Researcher: The target is the antibiotic biosynthesis monooxygenase domain protein from Geobacter, and its sequence is MFVVIVNFPPIKAGKETEFQQWFASSNQVFSGFEGFVRRRLLKSVEGETYAAIVEFETRAAFQAMHNSPVHDMYGEQVMPLFDGRPVPAFYEVIAG
The binder is an 83-residue helical minibinder, and its starting sequence is SEEEEFEDMSEEELEEELERLRRRLKILIRILQKLQKKLQKLAEAGEDDEEAQRIEKRISRVMIIIKRIAQRIQEIQEELENQ

Predicted complex (target, then binder):
């Protein structure tokens, strides 16, 4: 199991609903990729920031989605909702 | 009629349409992945040709349909939340 935790910059004021709608829409499309397992949106309990936890069967399956034109399209839609860039961290599941 | 408008559909009909659209979306995503793999192999050969151009056009068409279906799915989900 290949796991990515994506930390988003703080969402711009008034854009949280649009950001959550973006996540739901993109999740419908990304879930159609081979090897997709699950993608969930996390909201910080201590602050106002969001993270996504993304699970794929393999690194190669994740890379195929990440390099796709649908990923580019949804990336372009979301970047105006915050200042800065999402920060990914990559993991493999070793227990659980 | 066979051509019901979105606002006239029952909750059961909306759920059936949602399931149909999700299945169709999954098929289109798999087609997109195959087309991209083929295009990448042609690009690694170092030349654009007539086949590469045809694949690029198919990818563009598939992307338009994917976008429309994803939007339709979101609209149906919002309607179901209002019922």
């Amino acid at each position: 199991m290949f796991v990515v935790i994506v930390n988003f910059p703080p969402i711009k004021a008034g854009k949280e609903t649009e950001f959550q709608q973006w996540f739901a829409s993109s999740n419908q499309v990304f879930s159609g990729f081979e090897g997709f397992v699950r993608r969930r949106l996390l909201k910080s309990v201590e602050g106002e920031t969001y993270a996504a936890i993304v699970e794929f069967e393999t690194r190669a399956a994740f890379q195929a989605m990440h390099n796709s034109p649908v990923h580019d399209m949804y990336g372009e839609q979301v970047m105006p909702l915050f200042d800065g860039r999402p920060v990914p961290a990559f993991y493999e599941v070793i227990a659980g | 009629s066979e051509e019901e408008e979105f606002e006239d559909m029952s909750e059961e009909e909306l759920e059936e349409e949602l399931e149909r659209l999700r299945r169709r979306l999954k098929i289109l995503i798999r087609i997109l992945q195959k087309l991209q793999k083929k295009l990448q192999k042609l690009a690694e050969a170092g030349e654009d040709d007539e086949e590469a151009q045809r694949i690029e056009k198919r990818i563009s068409r598939v992307m338009i349909i994917i976008k429309r279906i994803a939007q339709r799915i979101q609209e149906i989900q919002e309607e179901l939340e209002n019922q």
Which part of the target does it cover?

Modeller: Two helical stretches of the target, Gln21 to Gly32 and Ala64 to Gln77, with Phe33 and Ser68 in the loops. The binder's helices 2 and 3 lie against them. In helix 2, Leu25, Ile29 and Leu32 form a greasy strip over target Val29, Gly32, Phe33, Pro69 and Val70, while Arg22 and Arg30 hydrogen-bond to target Gln28 and the backbone of Gly32. In helix 3, Met63 and Ile66 pack around target Val70. Every verdict on binding here comes from a model scoring its own predicted interface; neither structures nor outcomes are measured.

Researcher: Start with helix 2. Tell me whether Lys26 to Arg affects how the binder binds the target.

Modeller: It doesn't appear to; predicted binding stays about level, so the starting design remains the current lead. Lys26 only grazes target Gly32, and Arg26 does the same. Both side chains are long and positively charged, which probably explains the tie.

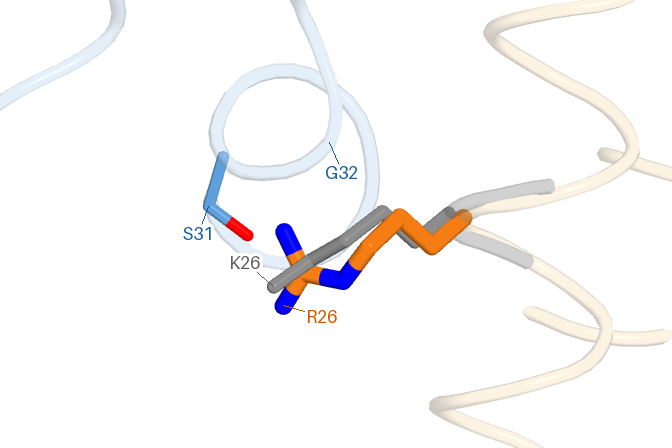
Lys26 to Arg on the binder, beside target Ser31 and Gly32, with the old side chain gray, the new one orange and the target's residues blue. Here and below, any dashes link polar atoms that lie close in one sampled model; the text goes by what most predictions agree on, which may be fewer bonds.

Researcher: Would the Leu25 to Phe variant bind the target weaker than the current lead, or stronger?

Modeller: Weaker, most likely, and by a large margin. The lead stands. Leu25 packs on target Gln28 and Val29 in the middle of helix 2. With Phe25 the model no longer settles on a trustworthy placement, so its contacts can't be read. The bulkier aromatic ring may simply not fit there.

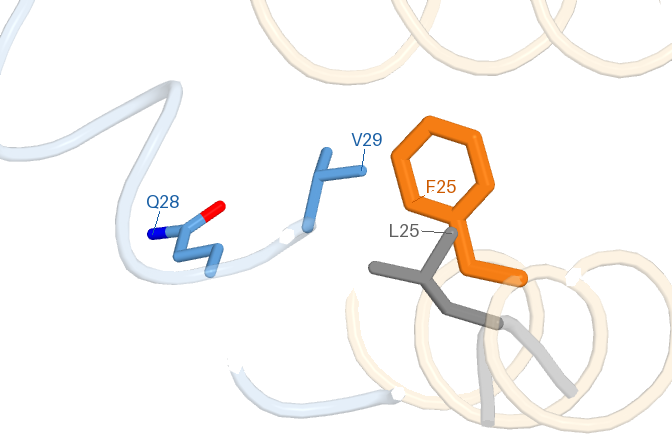
Leu25 to Phe on the binder, beside target Gln28 and Val29.

Researcher: One turn further along helix 2, should the Ile29 to Tyr variant be considered a downgrade from the current lead?

Modeller: Yes, a severe one by prediction, and it is set aside. Ile29 packs on target Val29, Gly32 and Phe33. Tyr29 leaves the model without a reliable docked arrangement. Tyr is larger than Ile and carries a polar hydroxyl, and either feature could be unwelcome in this greasy spot.

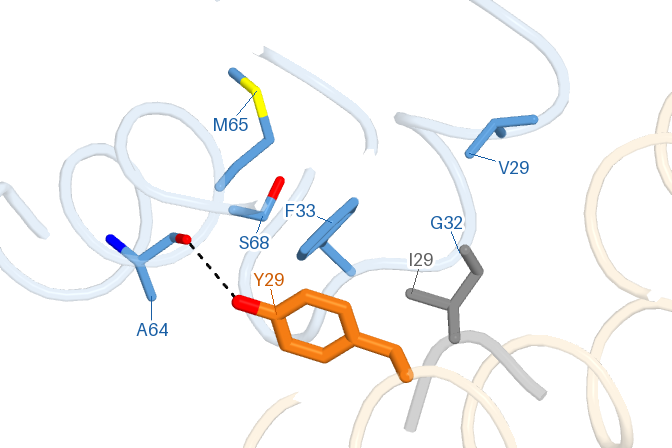
Ile29 to Tyr on the binder, beside target Val29, Gly32, Phe33, Ala64, Met65 and Ser68.

Researcher: Describe the binding consequence of the Arg22 to His variant.

Modeller: Decline, in the predictions; the current lead is unchanged. Arg22, near the start of helix 2, hydrogen-bonds to target Gln28. His22 still touches Gln28 but without that bond. Binder Gln77 picks up a hydrogen bond to Gln28, yet Leu32 loses target Val70 and Ile66 loses target Val29. His is shorter than Arg, which may be why the original bond goes.

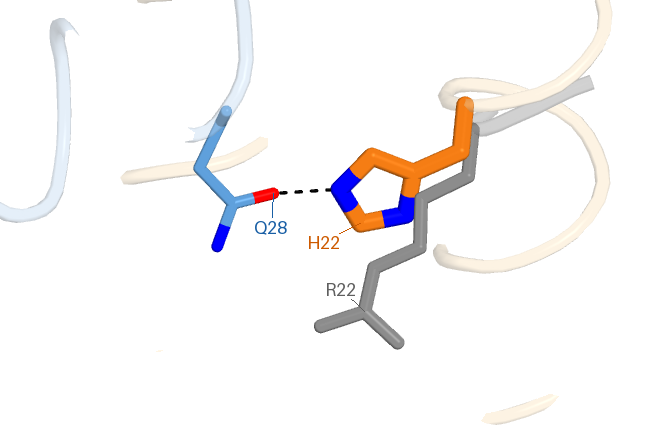
Arg22 to His on the binder, beside target Gln28.

Researcher: Now helix 3. Tell me whether Lys67 to Ala affects how the binder binds the target.

Modeller: It seems to: predicted binding weakens, and the lead holds. Lys67 lies along target Met73, and Ala67 still touches it. The likely cost is reach, since Ala lacks Lys's long chain and so offers less surface. The hydrogen bond to target Gln28 also passes from binder Arg22 to Gln77.

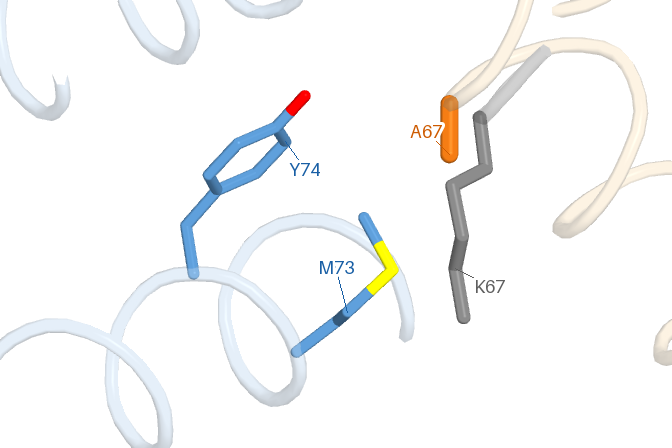
Lys67 to Ala on the binder, beside target Met73 and Tyr74.

Researcher: Would the Met63 to Leu variant bind weaker than the current lead, or stronger?

Modeller: Weaker, most likely, with a large predicted loss, so it goes no further. Met63 sits in helix 3 against target Pro69, Val70 and Met73. Leu63 is greasy too, but the model finds no dependable pose for it. Leu is shorter and branched, so perhaps it can't replace Met's long, flexible chain.

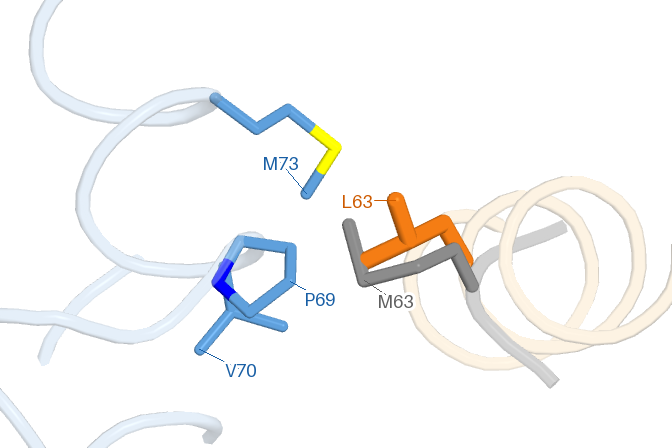
Met63 to Leu on the binder, beside target Pro69, Val70 and Met73.

Researcher: Close by, at Ile66, is the Phe variant a downgrade from the current lead?

Modeller: Yes, a downgrade by prediction, and Ile66 stays. Ile66 packs on target Val29 and Val70. Phe66 keeps both and adds target Met73, but its neighbours pay: Leu25 loses target Val29, and Leu32 loses Pro69 and Val70. The larger ring probably crowds helix 2 out of position.

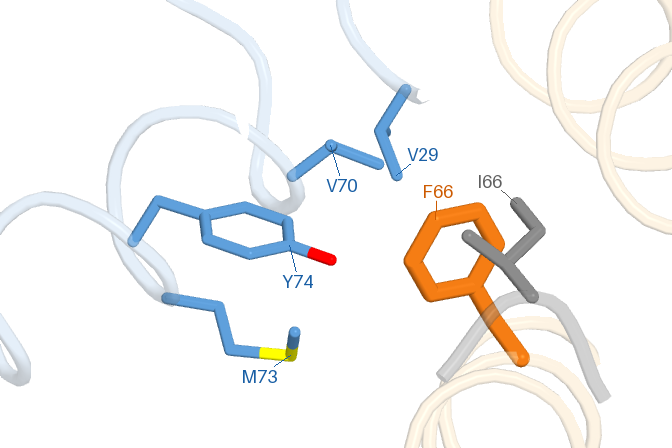
Ile66 to Phe on the binder, beside target Val29, Val70, Met73 and Tyr74.

Researcher: Near the end of helix 3, describe the consequence of Gln77 to Ile.

Modeller: Decline, as predicted, with the lead unchanged. Gln77 only brushes target Gln28, and Ile77 does likewise, while Arg22 loses its hydrogen bond to that same residue. Ile can't hydrogen-bond through its side chain, so it is probably a poor partner for a polar Gln.

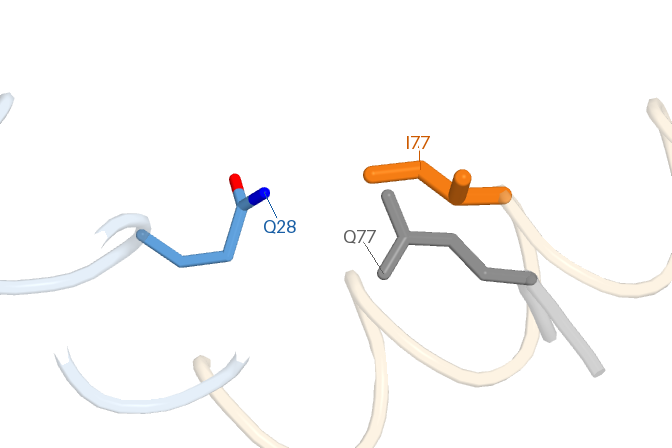
Gln77 to Ile on the binder, beside target Gln28.

Researcher: Back to helix 2. Does the conservative Arg30 to Lys replacement affect binding?

Modeller: It seems to: predicted binding weakens, and Arg30 is kept. Arg30 hydrogen-bonds to the backbone of target Gly32 and packs on target Glu34. Lys30 keeps the positive charge but holds no steady contact with the target. Arg's broader group, with more places to hydrogen-bond, may be what counts here.

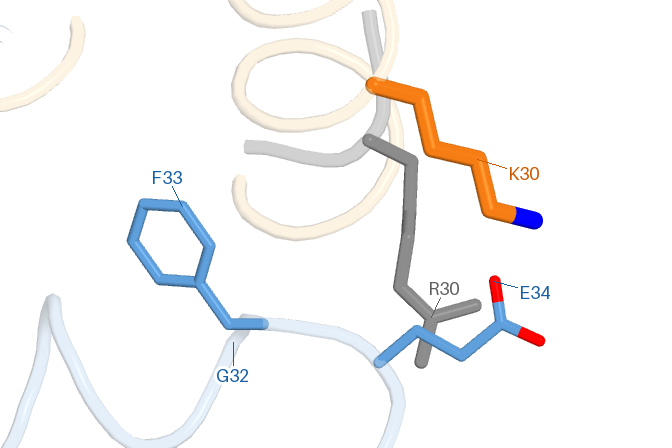
Arg30 to Lys on the binder, beside target Gly32, Phe33 and Glu34.

Researcher: Would a Leu25 to Met variant bind weaker than the current lead, or stronger?

Modeller: Stronger, most likely; this variant becomes the current lead. Met25 still packs on target Val29, though no longer on Gln28. Lys26 now packs on target Gly32, and Gln77 takes over from Arg22 in hydrogen-bonding to Gln28. Met is slim and flexible, so it may settle into this greasy strip more easily than Leu.

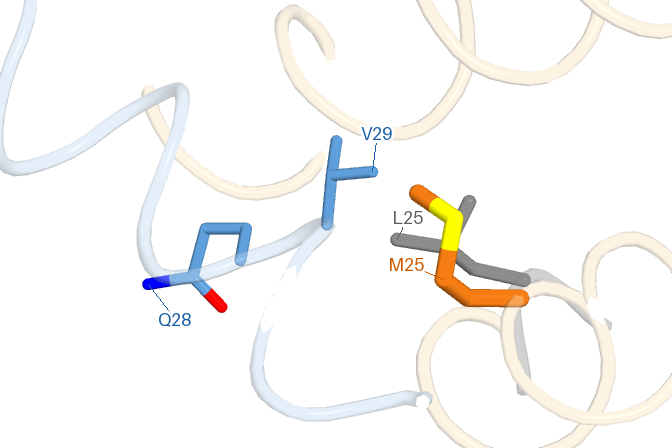
Leu25 to Met on the binder, beside target Gln28 and Val29.

Researcher: With Met25 in place, Lys26 has a firmer contact. Is Lys26 to Arg a downgrade from this new lead?

Modeller: No, essentially a lateral move in the predictions, so Lys26 stays. Arg26 packs on target Gly32 just as Lys26 does, and binder Gln74 gains a contact with target Ala24. As before, two long, positive side chains seem interchangeable here.

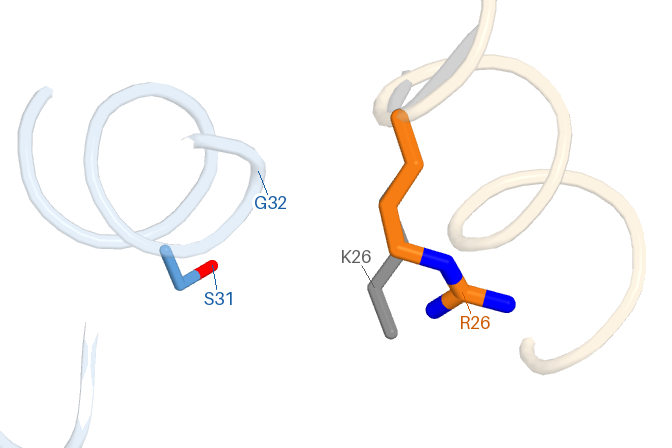
Lys26 to Arg on the Met25 binder, beside target Ser31 and Gly32.

Researcher: Describe the consequence of Gln74 to Val, in helix 3.

Modeller: Decline, and a large one by prediction; the Met25 design remains in front. Gln74 lies lightly over target Gln21, Ala24 and Ser25, whereas Val74 has no lasting contact with the target. Val is shorter and can't hydrogen-bond through its side chain, which may suit this partly polar patch badly. Such light contacts don't fully account for so big a drop.

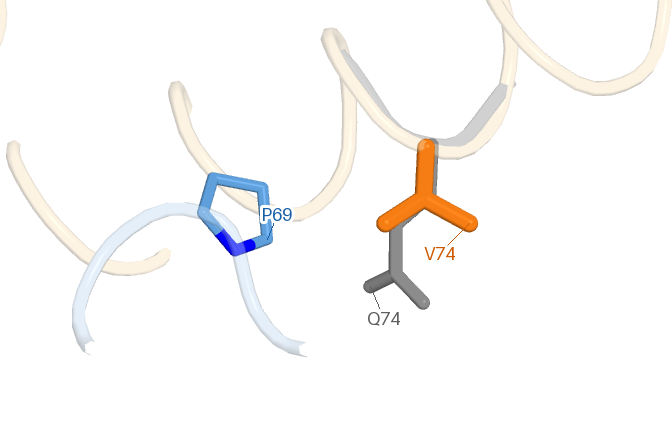
Gln74 to Val on the binder, with the old binder laid onto the new pose and target Pro69 drawn.

Researcher: Tell me whether trimming Ile29 to Val affects how the binder binds.

Modeller: It seems to: predicted binding weakens, and Ile29 is retained. In the current lead Ile29 packs on target Gly32 and Phe33. Val29 touches both as well, but Lys26 loses its contact with Gly32. Val is one carbon smaller, so it probably fills the space less well.

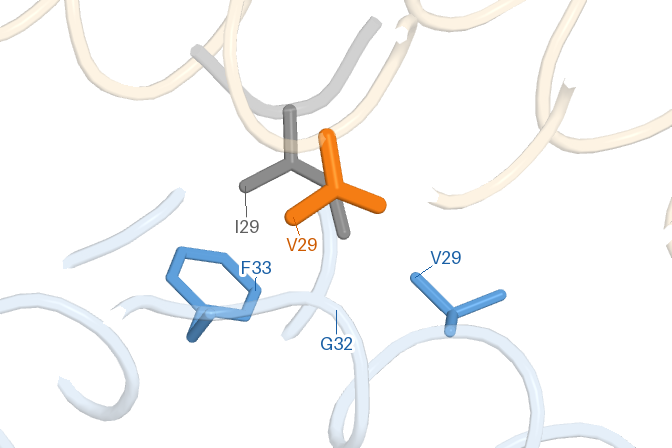
Ile29 to Val on the binder, beside target Val29, Gly32 and Phe33.

Researcher: Phe was tried at position 66 earlier. Would Ile66 to Met bind weaker than the current lead, or stronger?

Modeller: Stronger, most likely, so the lead now carries Met25 and Met66. Met66 keeps target Val70 but gives up Val29. Elsewhere, Gln74 gains target Ala24 and Gln33 loses Phe33. That tally doesn't clearly explain the gain; Met's flexibility may help it fit where Phe's rigid ring does not.

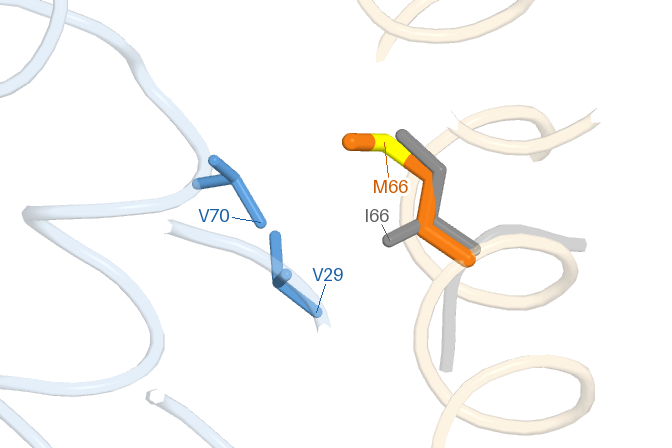
Ile66 to Met on the binder, beside target Val29 and Val70.

Researcher: Gln33, in helix 2, has only light contacts. Is Gln33 to Asn a downgrade from the current lead?

Modeller: Yes, a downgrade in the predictions, and Gln33 remains. Gln33 skims target Phe33 and Ala64; Asn33 reaches only Phe33. Asn has the same amide on a shorter chain, so lost reach is the likeliest reason.

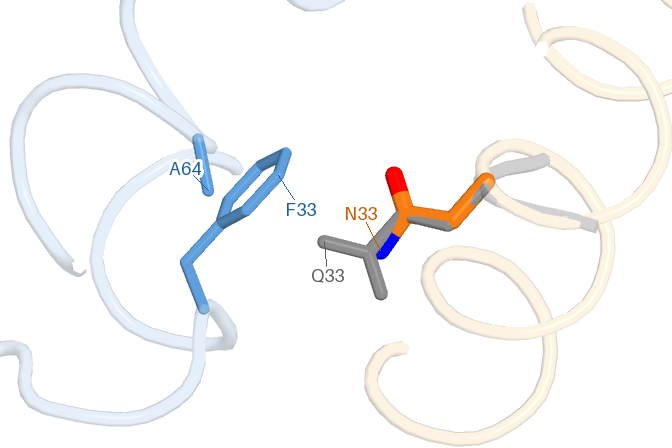
Gln33 to Asn on the binder, beside target Phe33 and Ala64.

Researcher: Describe the consequence of Ile29 to Phe.

Modeller: Decline, with a large predicted loss; the lead is unmoved. Ile29's packing on target Gly32 and Phe33 gives way to a model with no believable placement. Phe lacks Tyr's hydroxyl yet fares just as poorly here, which points to size rather than polarity as the problem.

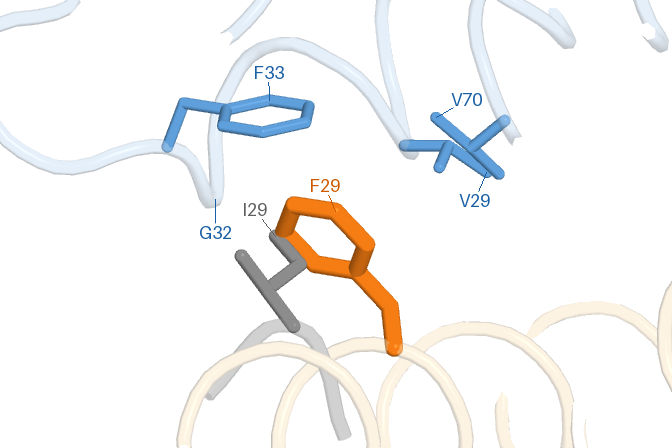
Ile29 to Phe on the binder, beside target Val29, Gly32, Phe33 and Val70.

Researcher: And does Gln77 to Phe affect how the binder binds the target?

Modeller: It seems to: predicted binding weakens greatly, and Gln77 stays. In the lead, Gln77 hydrogen-bonds to target Gln28. Phe77 packs on Gln28 and Ser25 instead, and Arg22 regains its bond to Gln28. But Lys26 loses target Gly32, Leu32 loses Val70, and Gln36 loses its hydrogen bond to the backbone of Asn67. A bulky ring among polar residues probably shifts the binder.

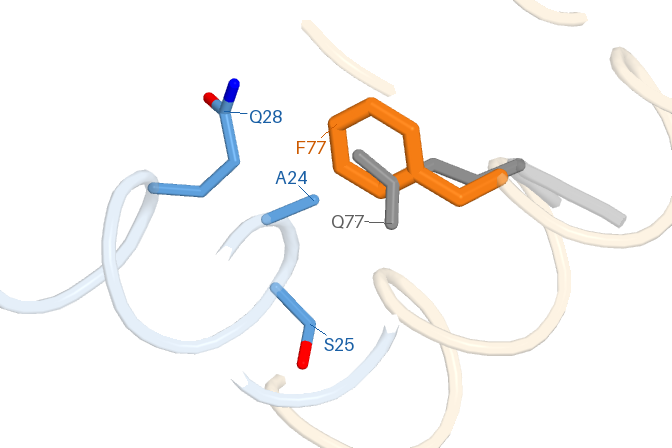
Gln77 to Phe on the binder, with the old binder laid onto the new pose, beside target Ala24, Ser25 and Gln28.

Researcher: Which design finishes as the overall best?

Modeller: The one carrying Leu25 to Met and Ile66 to Met, predicted to bind far better than the starting design. Its sequence is SEEEEFEDMSEEELEEELERLRRRMKILIRILQKLQKKLQKLAEAGEDDEEAQRIEKRISRVMIIMKRIAQRIQEIQEELENQ

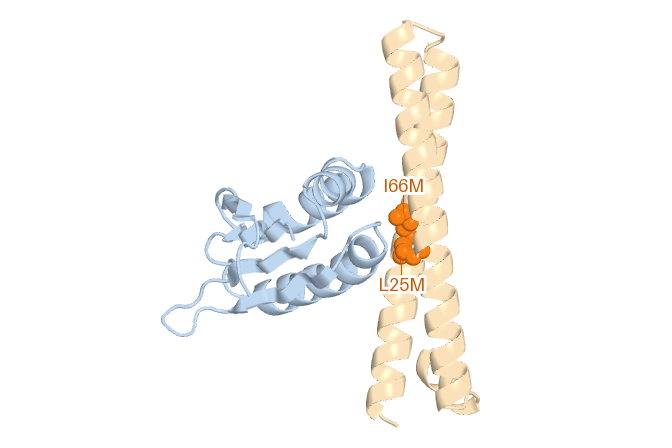
The whole final complex, target pale blue and binder pale orange, with the side chains that differ from the start as orange spheres.

Researcher: So what does this target want from a binder?

Modeller: The predictions favor a slim, greasy core. Positions 25, 29, 32, 63 and 66 cover target Val29, Gly32, Phe33, Pro69, Val70 and Met73. Met beats Leu at 25 and 63, and beats Ile at 66, while Ile is the best of four tried at 29. Aromatic rings lose at 25, 29 and 66, so avoid them there.

Researcher: And around that core?

Modeller: Longer polar or charged side chains. At 74 and 77, beside target Ala24, Ser25 and Gln28, Gln outdoes the greasy replacements tried. At 33, Gln outdoes the shorter Asn. Lys67 is worth keeping over Ala against target Met73, and Arg30 over Lys near Gly32 and Glu34. Position 26 accepts either Lys or Arg.

Researcher: Is the hydrogen bond from Arg22 to target Gln28 essential?

Modeller: That stays open. Arg22 to His is predicted to weaken binding, yet the final design does without that bond, with Gln77 bonding to Gln28 instead. The same handover appears in weaker variants, so it can't by itself explain the gain.